# Nanobody design against ribosomal RNA large subunit methyltransferase H

Target, from an Acidobacteriota bacterium: MKLRVLWIAPKSRSKEPAYDALTREYASRISKYQSIEASDLHNESSLLKLLEQSAGRTKPLLVLLDNRGKDITSEQFADFIESQHSADVQQLIFAIGPADGFSDAARRAASRILSFGKMTLPHELARVVLLEQIYRAFTIIRKHPYHCGHSSISRGLISPK

Starting nanobody: QVQLQESGGGLVQAGGSLRLSCAASRSLSGLILMNWYRQPPGMQRELVATILSDGSTAYADSVKGRFTISRDRARNTVYLQMNSLKPEDTGVYYCNAVVGPRGSIRVPEYWGQGTQVTVSS

The site centred on helical target residues A18 to R29 and L125 to E132, plus the loop from F116 to P122. In the starting binder, CDR2 lay against target A18, Y19, L22 and Y26, with a salt bridge from D54 to target R29. Framework L47 met target Y19 and L125, CDR1 reached target E132, and CDR3 followed the loop. Numbering is sequential along each chain, not by an antibody scheme.

All structures and outcomes here were computed, and none was tested experimentally. Each trial made substitutions in the current lead, initially the starting nanobody, and was judged against it.

Trial 1. E109Q was predicted to be neutral and was not kept. In CDR3, glutamate had hydrogen-bonded to target T120, whereas uncharged glutamine rested against target M119 and L121. Binder V98 lost its contact with L121, so the exchanges may have cancelled out.

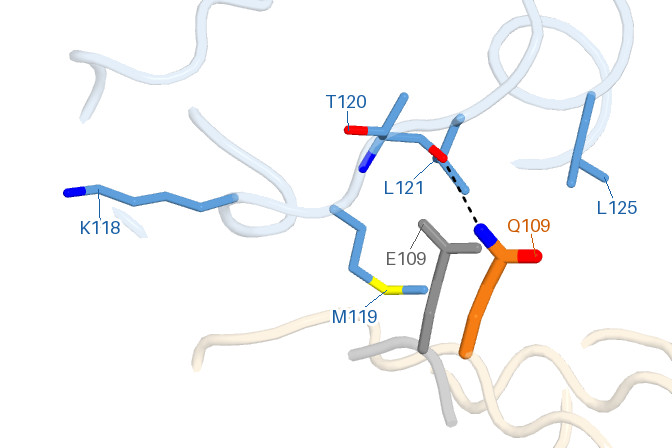
E109Q near target M119, T120 and L121, with the old side chain gray, the new one orange and target residues blue. The close-ups each come from a single predicted structure, whose polar contacts are dashed; a bond that most other predictions lack is treated as absent in the text.

Trial 2. With A58G+R106A, the modelled interface deteriorated. Binder A58 in CDR2 had nestled against target A18, Y19 and L22, while R106 in CDR3 only grazed target D71 and F116. The variant could not be placed reliably. Losing the alanine methyl was a plausible cause, but the substitutions were not separated.

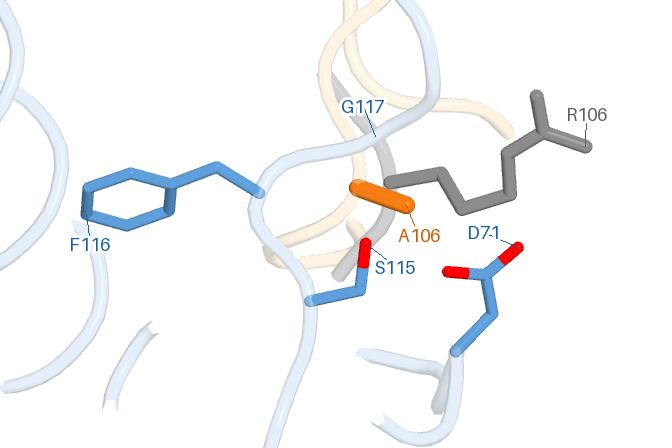
R106A beside target D71 and F116.

Trial 3. L52D+G103S was predicted to be deleterious and yielded no dependable pose. Binder L52 in CDR2 had covered target L22 and Y26, and G103 in CDR3 had skimmed target T73. Burying a carboxylate against hydrophobic side chains is costly, which made aspartate the likelier, though unproven, cause.

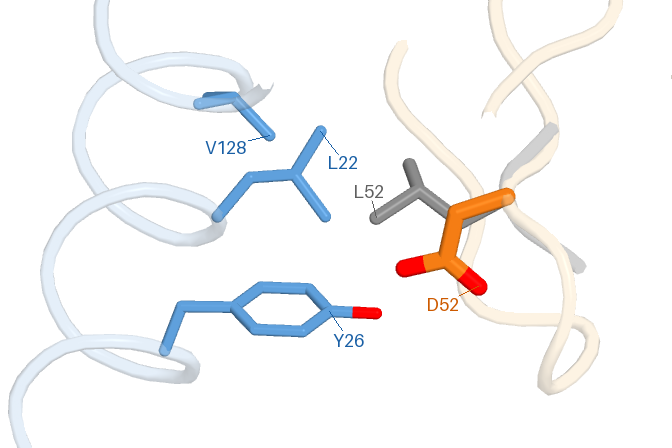
L52D, laid onto the earlier pose, with target L22, Y26 and V128.

Trial 4. G103V+R106F was expected to reduce affinity. Both CDR3 positions had been peripheral, 103 near target T73 and 106 near target D71 and F116. With the two hydrophobic replacements, no convincing complex emerged, and those faint original contacts did not explain why.

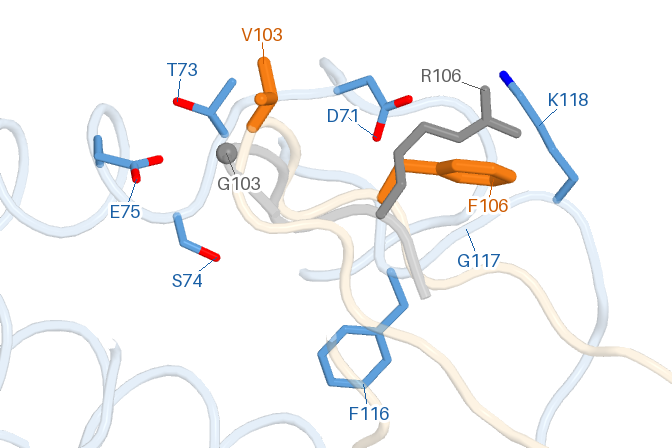
G103V and R106F near target D71, T73 and F116.

Trial 5. R102S left the modelled interface about as good as before. Neither arginine nor serine at this CDR3 position held a steady target contact, suggesting that the long cationic side chain contributed little. Binder R106 settled against target F116, but the current lead stood.

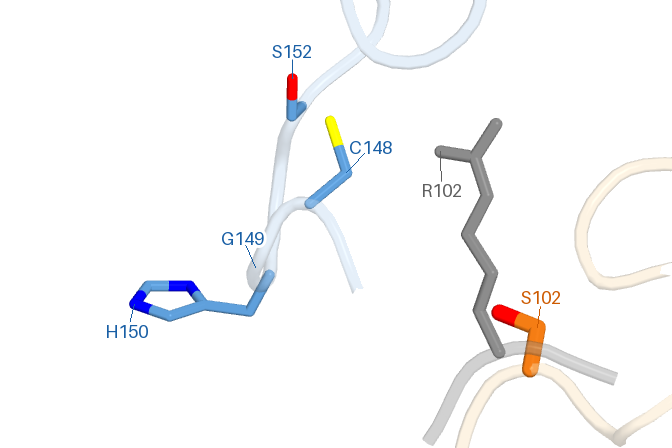
R102S with target C148, G149, H150 and S152.

Trial 6. R102K was predicted to be neutral. Lysine kept the charge and brushed target S151, where arginine had lacked a stable partner, and binder R106 again met target F116. Position 102 appeared tolerant, and arginine stayed.

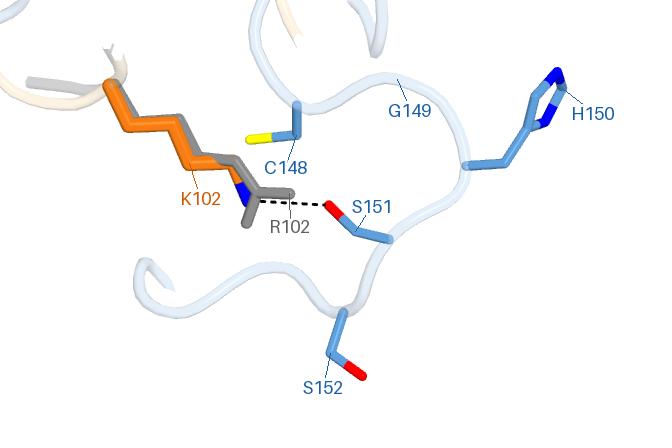
R102K with the target stretch from C148 to S152.

Trial 7. L52M+E109Q was expected to enhance affinity greatly and became the current lead. Methionine retained leucine's contacts with target L22 and Y26 and also reached target V128, probably because its unbranched, flexible chain extended farther into the hydrophobic patch. Binder Q109 again traded the bond to target T120 for contact with target M119 and L121. Since E109Q alone had been neutral, L52M was the likely driver, although the two may have cooperated.

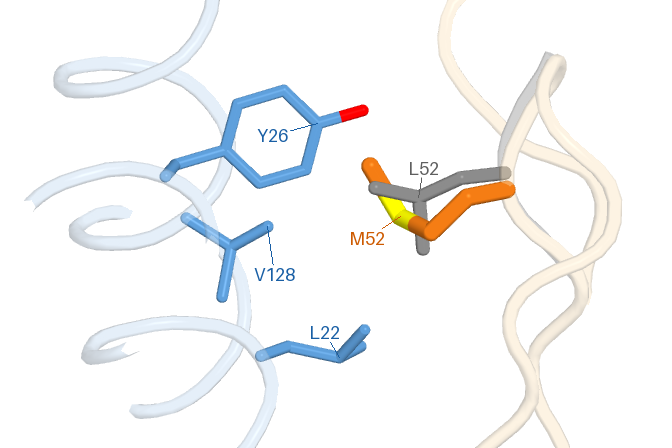
L52M with target L22, Y26 and V128.

Trial 8. L33K was predicted to be strongly deleterious. The CDR1 leucine had only lightly touched target L125 and V129, yet the lysine variant had no reliable pose. A charge facing these nonpolar residues was presumably hard to accommodate.

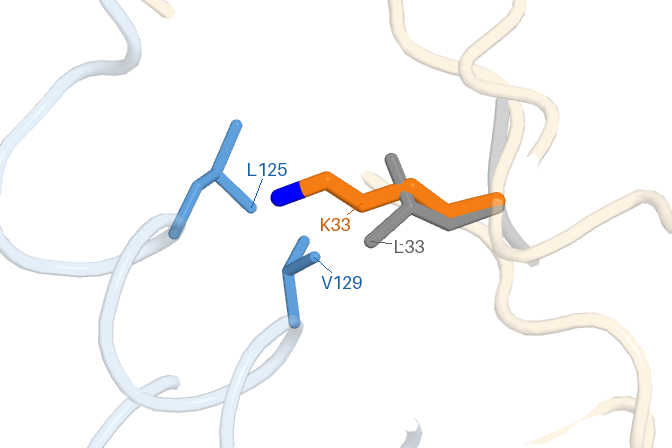
L33K, laid onto the earlier pose, beside target L125 and V129.

Trial 9. With G103D, the modelled interface improved, giving a new current lead. Glycine had skimmed target I72 to E75, but aspartate made no steady contact. The pose shifted: binder Y37 left target P122 and replaced binder T50 as the hydrogen-bond partner of target Y19, while binder D54 met target Y146. The benefit was probably indirect, perhaps through the shape of CDR3.

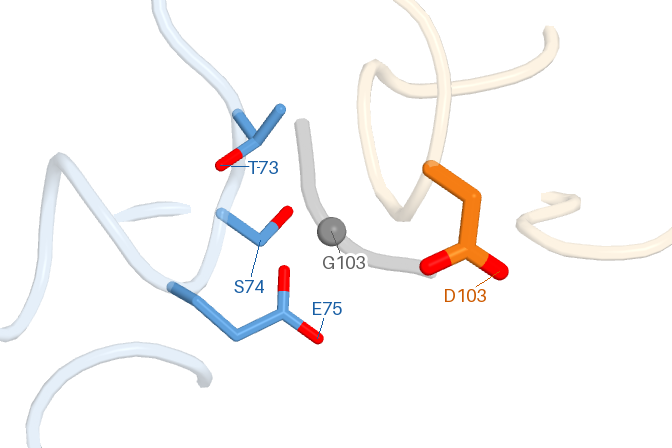
G103D near target T73, S74 and E75.

Trial 10. A58L was expected to reduce affinity sharply. Leucine kept alanine's contacts with target A18 and L22 and added target A21, but binder D61 lost contact with target P17. The larger side chain may have crowded a closely fitted spot against the helix.

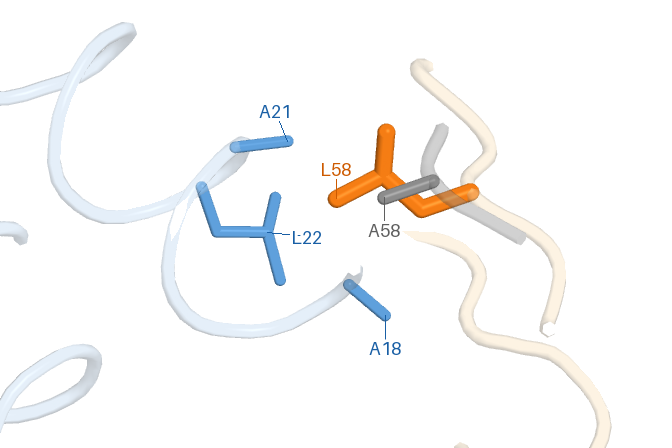
A58L against target A18, A21 and L22.

Trial 11. V107W made little predicted difference and was not kept. Valine in CDR3 had lain against target F116 and formed a backbone hydrogen bond with it. Tryptophan kept the packing and reached target V129 and Q133, but the bond disappeared as the pose shifted. The added surface may only have offset that loss.

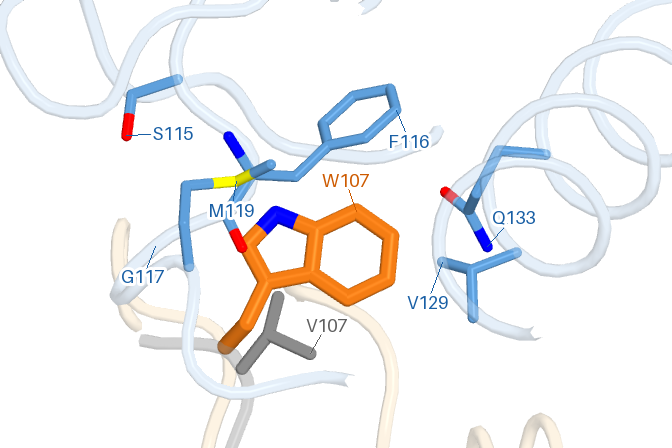
V107W among target F116, M119, V129 and Q133.

Trial 12. Y59L was predicted to be highly beneficial and became the current lead. In CDR2, tyrosine had grazed target A18, and leucine made similarly light contact with target E16, A18 and Y19. The pose shifted, bringing binder Y37 onto target P122 and binder L47 onto target E124 and L125, while binder L33 left L125. The smaller residue may have let the framework seat better, since its own contacts explained little.

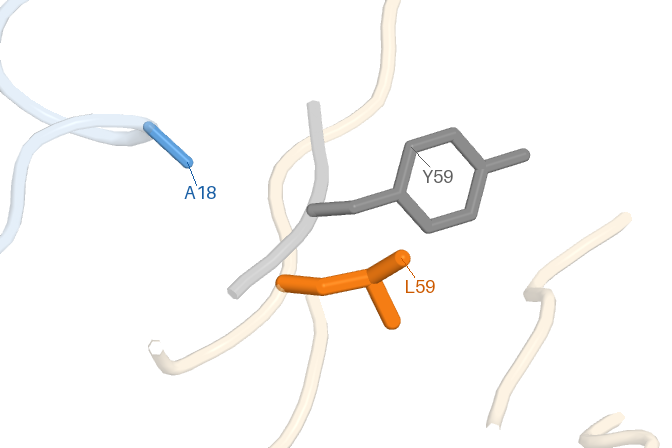
Y59L beside target A18.

Trial 13. On A58G, the modelled interface deteriorated markedly. Alanine had sat against target A18 and Y19, whereas glycine scarcely reached target A18 and L22. The binder moved, and its Y37 and L47 lost target P122 and E124, respectively. Despite new hydrogen bonds to Y19, the methyl group seemed necessary for good seating.

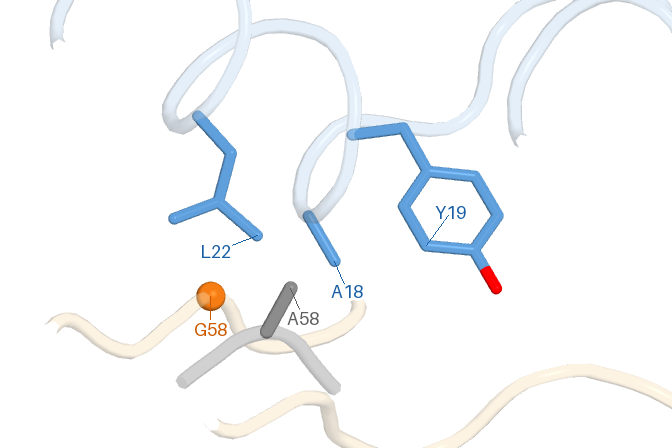
A58G with target A18, Y19 and L22.

Trial 14. T50K+T57I was predicted to be very deleterious, leaving no trustworthy pose. In CDR2, T50 had hydrogen-bonded to target Y19 and fitted against both Y19 and target L125, while T57 was marginal to target L22. A long, charged lysine seemed ill suited to threonine's close fit, but T57I could also have contributed.

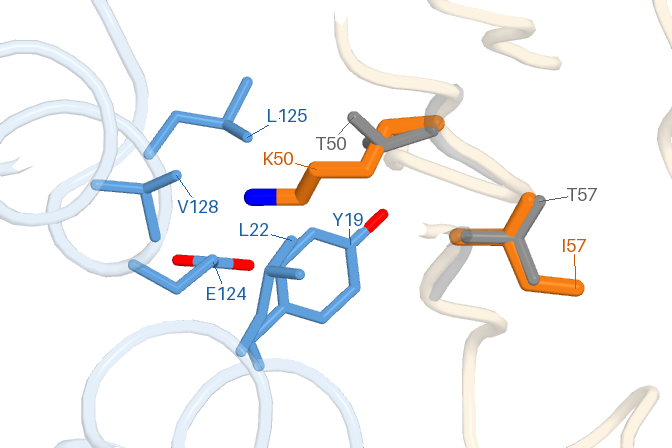
T50K and T57I, laid onto the earlier pose, near target Y19, L22 and L125.

Trial 15. A58P was expected to reduce affinity substantially. Proline retained contact with target A18 and Y19 and added target L22, but the pose changed. Binder I105 gained target I72 and F77, while binder I32 lost target V129 and Q133 and binder L47 lost target E124. Proline's ring and missing amide hydrogen may have disturbed the fit that alanine allowed.

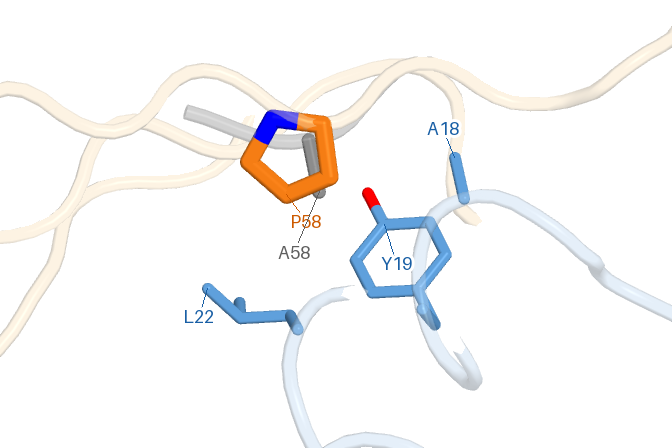
A58P against target A18, Y19 and L22.

Trial 16. M52I was predicted to be deleterious. Methionine in the current lead had spanned target L22, Y26, V128 and E132, but the shorter, branched isoleucine reached only L22 and Y26. Binder P101 also lost its backbone bond to target S74. This suggested that reach mattered here as well as hydrophobicity.

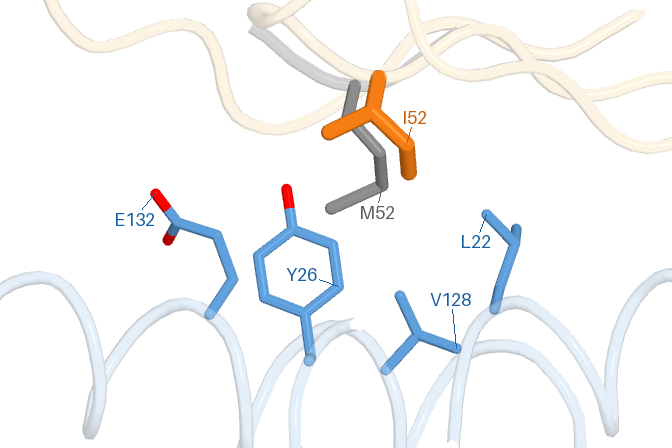
M52I with target L22, Y26, V128 and E132.

Trial 17. With P101I, the modelled interface deteriorated. The CDR3 proline had fitted against target I72, T73 and F116, with backbone hydrogen bonding to target S74, which isoleucine merely brushed. In the shifted pose, binder S104 and I105 engaged target D71 and I72, but binder I32 lost target V129 and Q133. Proline's rigidity had probably helped hold the loop in place.

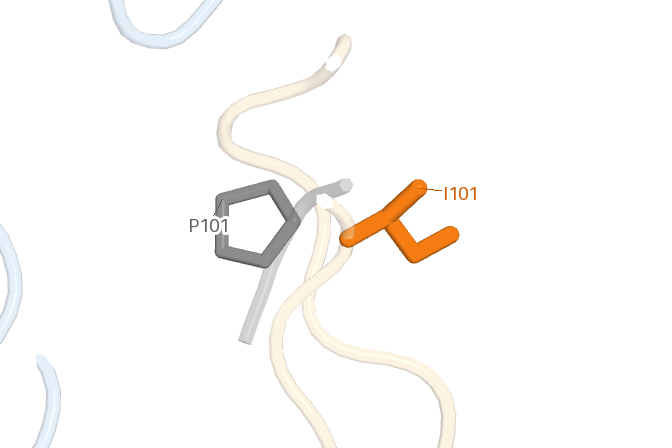
P101I, with the old binder laid onto the new pose and no target residue close enough to draw.

The best design came from trial 12 and carried L52M+Y59L+G103D+E109Q. Its interface was confidently modelled and predicted to be far better than the starting one.

Final nanobody: QVQLQESGGGLVQAGGSLRLSCAASRSLSGLILMNWYRQPPGMQRELVATIMSDGSTALADSVKGRFTISRDRARNTVYLQMNSLKPEDTGVYYCNAVVGPRDSIRVPQYWGQGTQVTVSS

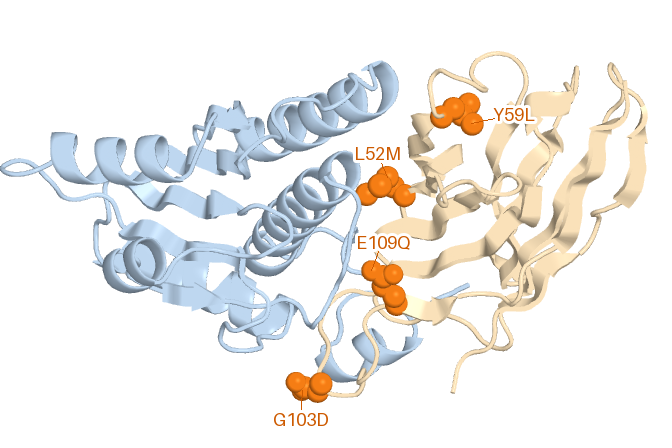
The final complex, with the target pale blue, the binder pale orange and side chains that differ from the start as orange spheres.

The predictions favored a hydrophobic centre with closely matched side chains. Binder position 52 did best with a long, flexible methionine across target L22, Y26 and V128. Position 58 called for alanine against target A18 and Y19, with glycine, leucine and proline all faring much worse. Binder T50 offered a small polar partner for target Y19, and P101 a rigid anchor at target I72 to S74 and F116. Leucine at 59 and aspartate at 103 appeared to help indirectly.

Around this centre, the final model placed binder I32 on target V129, E132 and Q133, binder Y37 on target P122, and binder L47 on target Y19, E124 and L125. Binder D54 and S56 supplied polar partners for target R29. These positions were never varied, so their preferences remained untested, while 102, 107 and 109 tolerated the substitutions tried.

The predictions argued against charge facing the hydrophobic surface, clearly at binder position 33 and tentatively at 50 and 52, and against adding bulk at 58 simply to gain contacts.